Engineer: The target is a head-tail adaptor from an unclassified Novosphingobium: MIAGRLTMRAAIERNEATGSDAWNAPAAPVFVSIGEPVACFIWSEKAADLVDGGKNAETETYRALFALAAPIQPRDVITTVKNRAGVEVLPGRIEIMGPIQRKHTHLECNLRRIS
The starting binder is an antibody Fv: VH: EVQLVESGGGLVQPKGSLKLSCAASGFTFSNFNMNWVRQAPGKGLEWVARIRSRIVSYATYYADSVKDRFTISRDDSQSMLYLQMNNLKTEDTAMYYCVREPLTSPSYSDEEKTRYWGQGTLVTVSA VL: DIQMTQSTSSLSASLGDRVTISCRASQDIFALLNWYQQKPDGTVKVLIYYANQLASGVPSRFSGSGSGTDYSLTISNLEQEDIATYFCQQTESDPFTFGGGTKLEIK

Predicted structure:
């Protein structure tokens, strides 16, 4: 079952700063927790991103599965990922990229590491 | 100082209705998910209902024992949490606690990462 | 629903003792487990979150451990004010269920 595959728990923040200031510039971001960690499974993939003759230069990319009910949106930020033992396994901040694909039993999306 | 103060408990007959309130202060109420938890006399703790924060569109969740009879709601402008209880049963007799969920990211203060409980309000359902 | 079981409902110990309270979940809860202290007057406070993280303002004689389905709360150097009922709770999935509680008495 998909629940048995979702072996990680991710703490997630969302930018609450919506709209623009009085000068039509985007408001500065304000990230706020969305609550208890969400069930997920995150893995890295390697992709060739050189076109100049080498296939071995690689950018590590991440993909994720989330529970169908996970309240995630594009541009949400993962701040902590813990495994079954409660041990942190992915350092740093990781952005959820759109589109979030709704599958029959789960959500699936790309992730990228932020700064 | 974080404070959660429940009110609205009392004596009510079966099939009656009662609305509980929880007045929150000392924190930005709209940022936090909120829960009701109850404890029947001499018994353990039972989770009752949850309402998420504004950023996750106030989604609500209920224990099966109260689904379709209880409604959790909030008014962020007044920093109030509510529990509307309809069609009350004697097994709903309990102390009802208002509980604030923590924020979970490492950058939050110790206070924001703390789960706080109110002192409770007693609901007695008897014929 | 995830059932939480505290096999010991009542425990008696002497001042200065080390006591351990157990909590078992019916399925993996991924260390999403809290420990609460409920005093005789009914007031409740969190002691431990994420199975082993000490909540702010809680004495270091309290500690939590465990993973998967098996968790425990340890109280070292037992003091008079530790007379209370101790509950575990999982927050892995709704409903956020509690254990039945363990009442701790001194003597």
């Amino acid at each position: 079952m998909i629940a048995g595959r979702l072996t990680m728990r991710a703490a997630i923040e969302r930018n609450e700063a919506t709209g623009s200031d009085a000068w039509n510039a985007p408001a500065a971001p304000v990230f706020v927790s969305i609550g208890e960690p969400v069930a997920c499974f995150i893995w890295s993939e390697k992709a060739a991103d050189l076109v100049d003759g080498g296939k071995n230069a690689e950018t590590e990319t991440y993909r994720a599965l989330f529970a169908l009910a996970a309240p995630i949106q594009p541009r949400d930020v993962i701040t902590t990922v813990k495994n079954r033992a409660g041990v942190e396994v992915l350092p740093g901040r990781i952005e959820i990229m759109g589109p979030i694909q709704r599958k029959h039993t789960h959500l699936e999306c790309n992730l990228r590491r932020i700064s | 100082e974080v404070q959660l103060v429940e009110s609205g408990g009392g004596l009510v007959q079966p099939k009656g209705s009662l609305k509980l309130s929880c007045a929150a202060s000392g924190f930005t109420f709209s940022n936090f998910n909120m829960n009701w938890v109850r404890q029947a006399p001499g018994k353990g703790l039972e989770w009752v209902a949850r309402i998420r924060s504004r950023i996750v569109s106030y989604a609500t969740y209920y224990a099966d024992s109260v689904k379709d009879r209880f409604t959790i709601s909030r008014d962020d402008s007044q920093s109030m949490l509510y529990l509307q209880m309809n069609n009350l049963k004697t097994e709903d007799t309990a102390m009802y606690y208002c509980v604030r969920e923590p924020l979970t990211s490492p950058s939050y203060s110790d206070e924001e990462k703390t789960r706080y409980w109110g002192q409770g309000t007693l609901v007695t359902v008897s014929a | 629903d995830i059932q939480m079981t505290q096999s010991t409902s009542s425990l008696s110990a002497s001042l200065g003792d080390r006591v351990t309270i157990s909590c078992r979940a019916s399925q993996d809860i991924f260390a999403l487990l809290n420990w609460y202290q409920q005093k005789p007057d009914g007031t409740v406070k969190v002691l431990i979150y994420y199975a082993n993280q000490l909540a702010s303002g809680v004495p270091s004689r309290f500690s939590g451990s465990g993973s998967g389905t098996d968790y425990s709360l340890t109280i070292s150097n037992l003091e008079q004010e530790d007379i209370a009922t101790y509950f575990c709770q999982q927050t892995e999935s709704d409903p956020f269920t509690f254990g039945g509680g363990t009442k701790l008495e001194i003597k």
How does it sit?

Analyst: Every structure and binding effect here is predicted; none of these binders has been made or tested. H: and L: mark the heavy and light chains, unprefixed residues are the target's, and numbering runs sequentially along each chain.

The heavy-chain loops cover the target from V32 to E36 and reach E13, R14 and E16. The light chain rests against T7, R9, P37 and R84. Salt bridges join H:R54 to E16, H:R115 to E36 and L:E92 to R9, while H:E101 lies near the like charge of E36.

Engineer: Each trial builds on the best design so far, the template. Can H:R115->F be regarded as beneficial?

Analyst: No, it is predicted to be severely detrimental. Phenylalanine cannot replace this CDR-H3 arginine's salt bridge to E36, and the variant has no reliable placement. Losing a positive charge may leave E36 and H:E101 repelling each other.

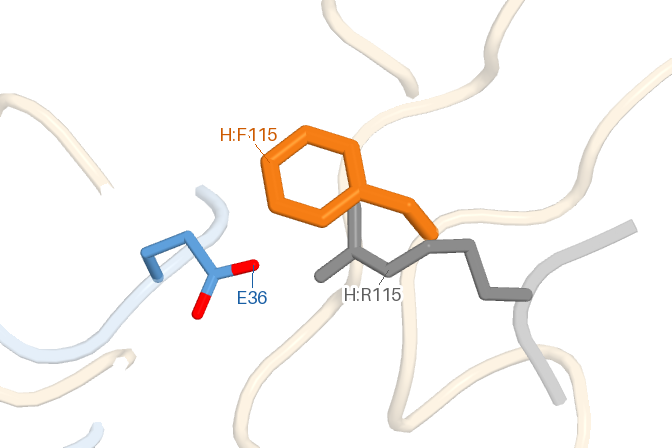
H:R115->F near E36, overlaid on the template's pose, with the old side chain gray, the new one orange and target residues blue. Only one of the repeated predictions is pictured each time, with dashes for its possible hydrogen bonds; some don't hold up in repeat predictions, and the text doesn't count them.

Engineer: Predict the consequence of H:I55->D/H:T104->N/H:Y108->E.

Analyst: Probably far weaker engagement. In the template, H:I55 of CDR-H2 lies against R14, E16 and I34, while H:T104 and H:Y108 of CDR-H3 hydrogen-bond to S33. The variant's position is uncertain. New acids may suit this glutamate-rich surface poorly, but no single mutation can be blamed.

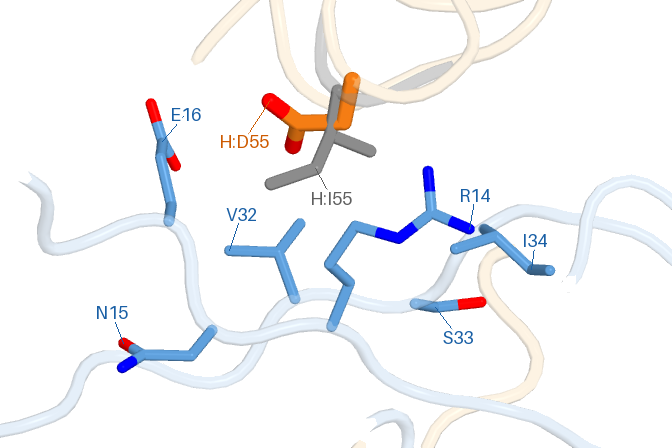
H:I55->D near R14, E16 and I34, overlaid on the template's pose.

Engineer: Should I prioritize H:N31->K/H:L103->F?

Analyst: Yes, predicted binding rises, and this becomes the template. H:K31 in CDR-H1 keeps the contact with V32, and H:F103 in CDR-H3 covers V32 as well as S33. Nearby, H:N33 gains a hydrogen bond to the I34 backbone and H:Y108 to E13, while H:S105 loses its bonds to E13 and T79. Broader aromatic packing may help, though the mutations are not separated.

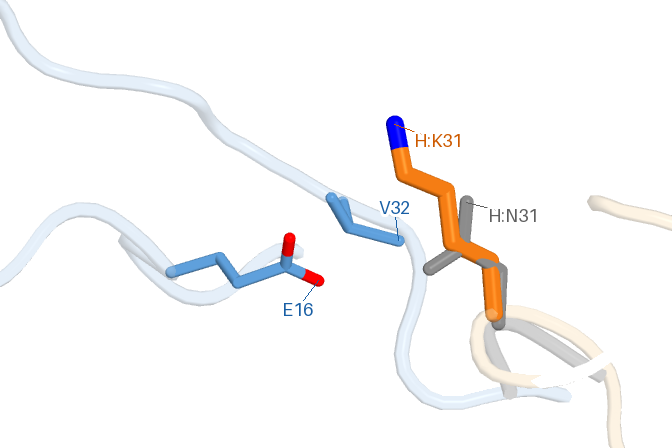
H:N31->K with E16 and V32.

Engineer: After H:T104->Y, does the binder attach better?

Analyst: Yes, it is predicted to attach better, and the mutation is carried forward. Threonine's hydrogen bond to the G35 backbone gives way to a tyrosine lying across G35, E36 and P37 and hydrogen-bonding to E36. L:S67 also meets A85, while H:N33 loses its bond to I34. The ring's wider coverage plausibly outweighs the losses.

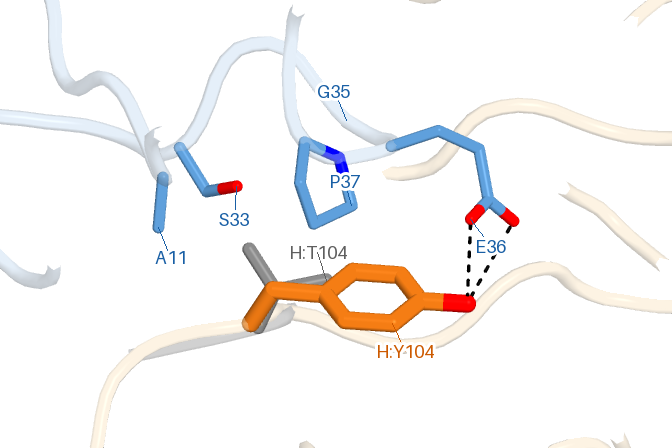
H:T104->Y with G35, E36 and P37.

Engineer: What happens to binding with L:F30->D?

Analyst: Predicted binding gets much weaker. This CDR-L1 phenylalanine rests on T7, R9 and R84, and without it no dependable pose emerges. Aspartate might seem a good partner for arginines, but they also offer flat surfaces and long carbon chains, which a ring probably covers better.

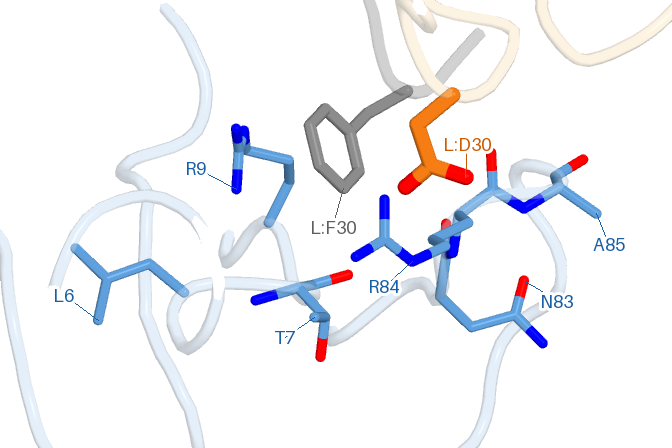
L:F30->D near T7, R9 and R84, overlaid on the template's pose.

Engineer: Would H:I55->V bind better or worse than the template?

Analyst: Neither; it is modelled as about the same, so isoleucine stays. Valine preserves the backbone hydrogen bond to R14 and the packing against R14 and E16. A slightly smaller branched hydrophobic side chain seems sufficient.

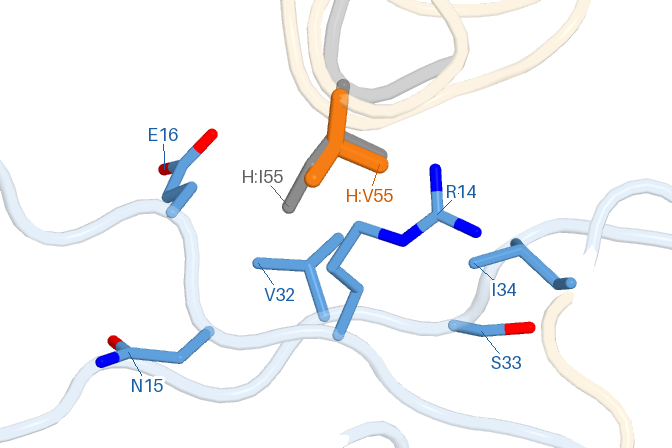
H:I55->V with R14, E16 and I34.

Engineer: Is H:R50->S/H:R52->Y/H:I55->T beneficial?

Analyst: No, it is predicted to be highly detrimental. In the template's CDR-H2, H:R50 grazes E36, H:R52 hydrogen-bonds to the I34 backbone, and H:I55 meets R14 and E16. The variant cannot be placed confidently. Stripping positive charge from beside an acidic surface is one possible cause.

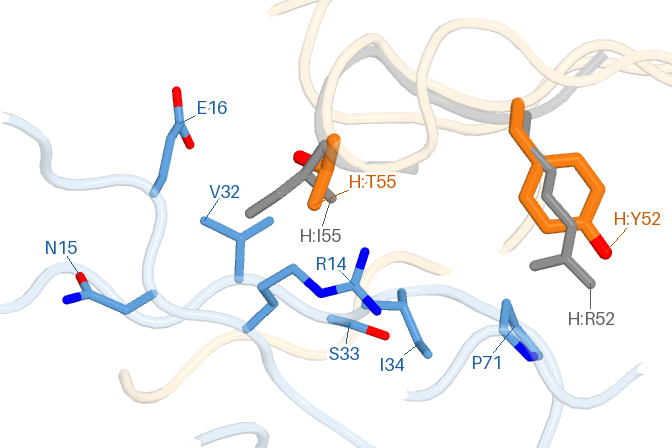
H:R52->Y/H:I55->T near R14, E16 and I34, overlaid on the template's pose.

Engineer: What consequence do you expect from L:T91->S?

Analyst: Probably no change in engagement, so the template stands. This CDR-L3 threonine hydrogen-bonds to E36, whereas serine only brushes it. That bond apparently contributes little.

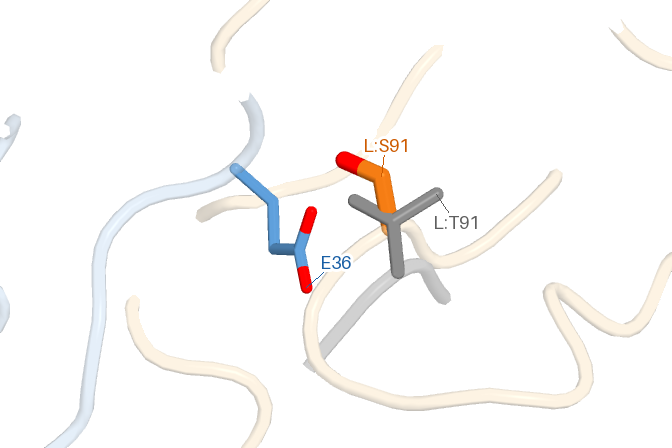
L:T91->S with E36.

Engineer: Does H:R50->Y/H:R54->H/H:R115->K deserve priority?

Analyst: No, predicted binding falls sharply. The template has H:R54 paired with E16, H:R115 paired with E36, and H:R50 at the edge of E36; the variant has no settled pose. Lysine keeps its charge, but tyrosine is neutral and histidine mostly so, which may leave the glutamates poorly matched.

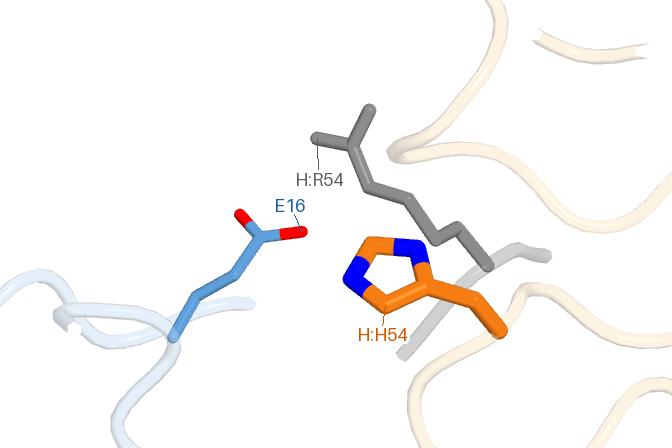
H:R54->H with E16.

Engineer: Does the binder attach better after H:I55->Q/L:D28->P/L:T91->R?

Analyst: No, it is expected to attach far less well. The mutations make the side chain against R14 and E16 polar, remove the CDR-L1 salt bridge from L:D28 to R84, and put a bulky arginine where threonine bonds to E36. Without a trustworthy pose, the cause stays unresolved.

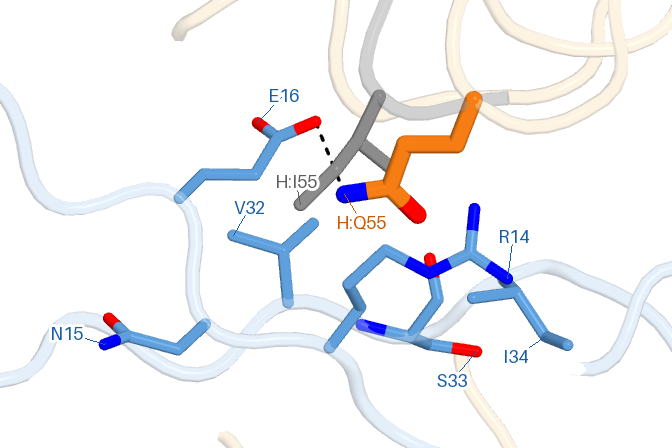
H:I55->Q with R14, E16 and I34.

Engineer: What happens if we go with H:F103->Y?

Analyst: Computed binding gets weaker, so phenylalanine stays. Both rings contact S33, but H:Y104 loses its packing against G35, and the hydrogen bond to E13 passes from H:Y108 to H:S105. The added hydroxyl may disturb how CDR-H3 sits.

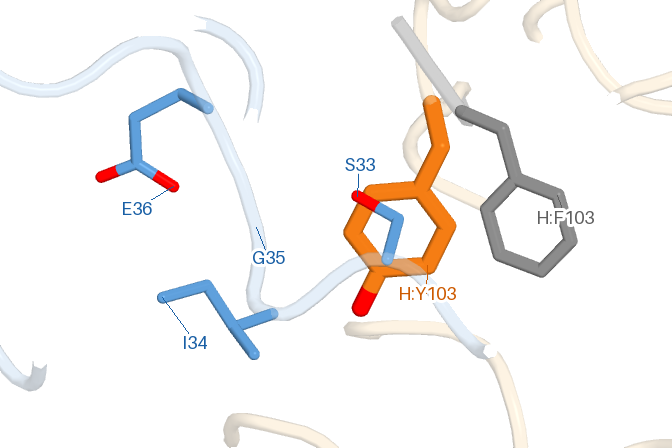
H:F103->Y with S33, I34, G35 and E36.

Engineer: Would L:E92->I bind better or worse?

Analyst: Far worse than the template, by prediction. Isoleucine cannot form this CDR-L3 glutamate's salt bridge to R9, and no reliable pose remains. That charge pair probably helps anchor the light chain.

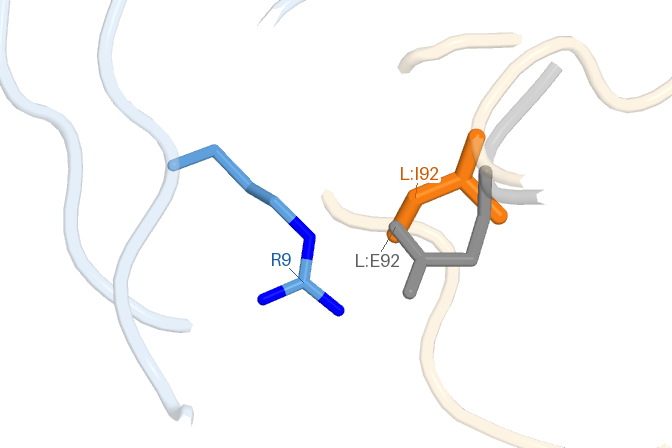
L:E92->I with R9.

Engineer: Can H:R54->S/L:Y50->D be considered beneficial?

Analyst: No, it is modelled as strongly detrimental. It removes both the arginine paired with E16 and the CDR-L2 ring lying against K82, leaving the binder's placement uncertain. Either loss could matter, and an acid near K82 is evidently not enough to compensate.

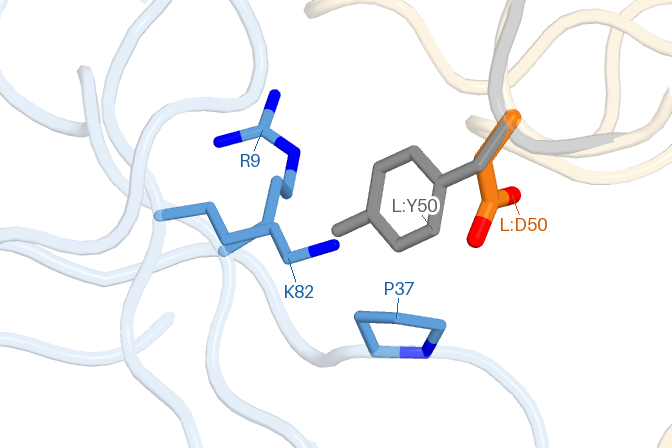
L:Y50->D near R9, P37 and K82, overlaid on the template's pose.

Engineer: Predict the effect of H:R115->Y/L:F30->L/L:E92->F.

Analyst: Probably much weaker engagement. The side chains bridging to E36 and R9 go, as does the ring against T7, R9 and R84, and no convincing pose appears. This fits the single mutations at these positions, but does not show whether L:L30 alone is tolerated.

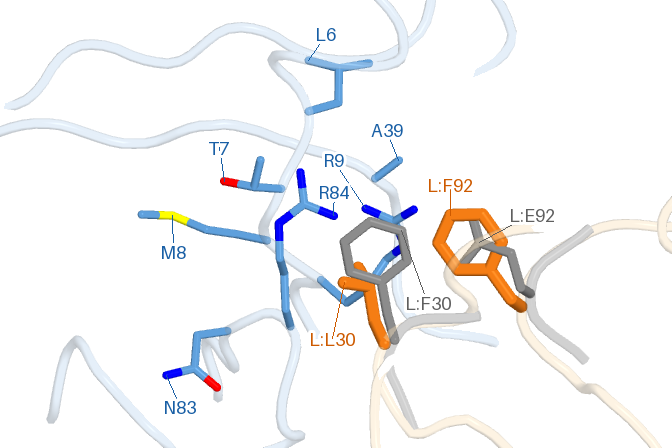
L:F30->L/L:E92->F near T7, R9 and R84, overlaid on the template's pose.

Engineer: Should I prioritize H:K31->R?

Analyst: Yes, predicted binding rises, making this the template. Arginine keeps the V32 contact and adds a salt bridge to E16. H:N33 also regains its bond to the I34 backbone, and H:I55 meets V32. Since lysine has the same charge, arginine's reach and forked tip probably make the difference.

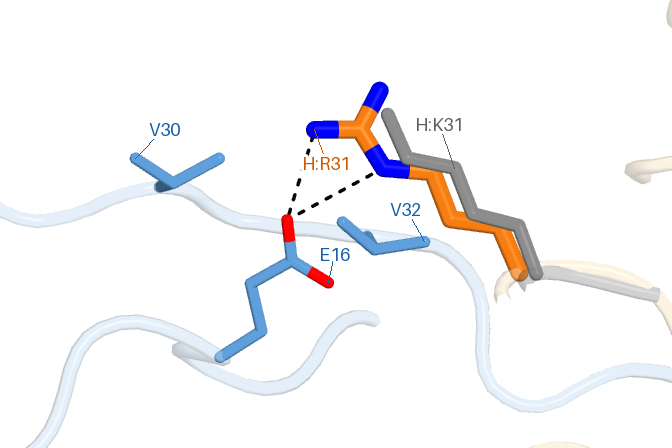
H:K31->R with E16, V30 and V32.

Engineer: After H:P102->R/H:Y108->N/H:E111->D, is attachment better?

Analyst: Yes, it is predicted to be better, and all three CDR-H3 mutations are kept. Heavy positions 102 and 111 make no lasting target contact before or after. H:N108 only skims E13, giving up tyrosine's packing and hydrogen bonds at E13 and S33.

Elsewhere, H:R50 and H:R52 gain salt bridges to E36, and H:P106 settles against T79. E36 loses its bridge to H:R115 and its bond to H:Y104, and H:N33 releases I34. The benefit may come from this rearrangement, but no one mutation can be credited.

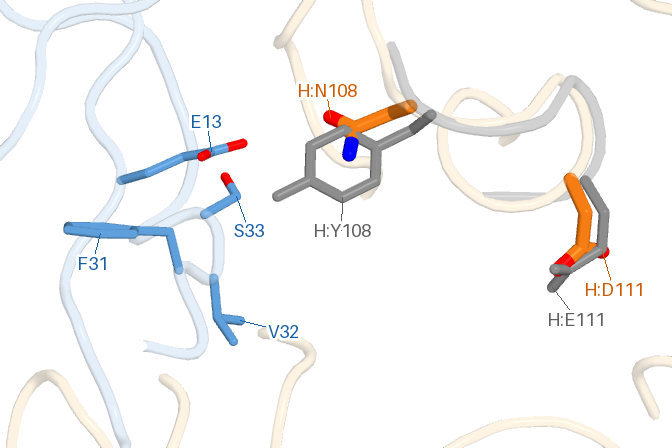
H:Y108->N/H:E111->D with E13, V32 and S33.

Engineer: What happens to binding with H:N33->F/L:F96->Y?

Analyst: It is predicted to weaken, so the template stays. In CDR-H1, H:F33 lies against I34 and G35, which asparagine hardly reaches. In CDR-L3, L:Y96 touches and hydrogen-bonds to E36, where phenylalanine has no stable contact. However, H:R50 loses its salt bridge to E36, which may cost more than the new contacts return.

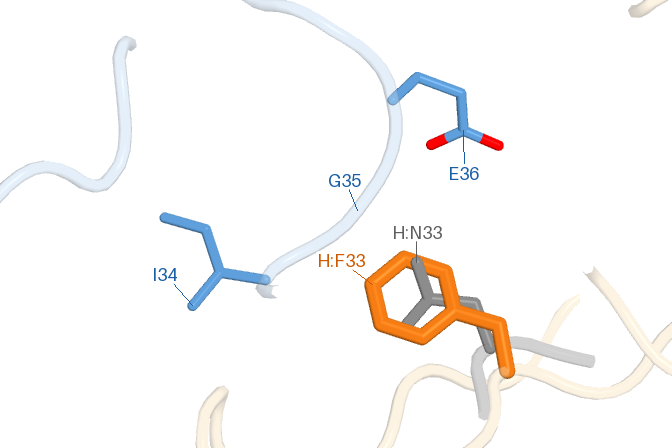
H:N33->F with I34, G35 and E36.

Engineer: Which design is best overall?

Analyst: The one carrying H:N31->R/H:P102->R/H:L103->F/H:T104->Y/H:Y108->N/H:E111->D. It is predicted to bind far better than the start, with a confidently modelled interface. Its sequence is: VH: EVQLVESGGGLVQPKGSLKLSCAASGFTFSRFNMNWVRQAPGKGLEWVARIRSRIVSYATYYADSVKDRFTISRDDSQSMLYLQMNNLKTEDTAMYYCVRERFYSPSNSDDEKTRYWGQGTLVTVSA VL: DIQMTQSTSSLSASLGDRVTISCRASQDIFALLNWYQQKPDGTVKVLIYYANQLASGVPSRFSGSGSGTDYSLTISNLEQEDIATYFCQQTESDPFTFGGGTKLEIK

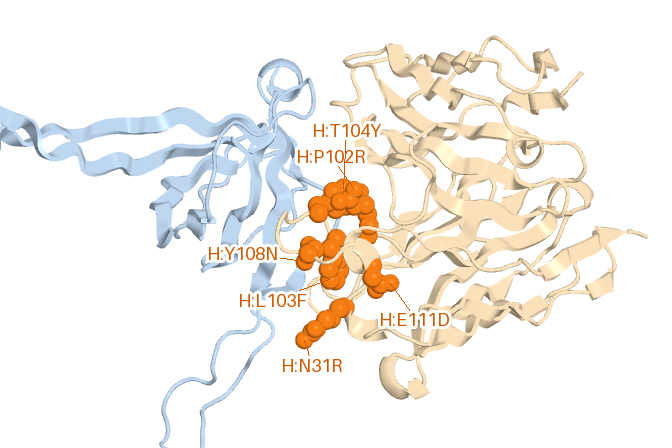
The final complex, with the target pale blue, the binder pale orange and side chains that differ from the start as orange spheres.

Engineer: What does this target want from a binder?

Analyst: The predictions favor arginines facing its glutamates: H:R31 and H:R54 at E16, and H:R50 and H:R52 at E36, which H:R115 serves in earlier templates. On the basic side, they favor acids, with L:E92 at R9 and, on weaker evidence, L:D28 at R84.

For packing, they favor aromatic rings: H:F103 over V32 and S33, H:Y104 across G35 to P37, L:F30 against T7, R9 and R84, and possibly L:Y50 at K82. Heavy position 55 accepts isoleucine or valine, and light position 91 threonine or serine.

They argue against removing a salt bridge without a replacement, swapping packing rings for acids even beside positive residues, and adding a hydroxyl to H:F103. Extra contacts alone do not ensure better predicted binding, particularly when a charge pair is lost along the way.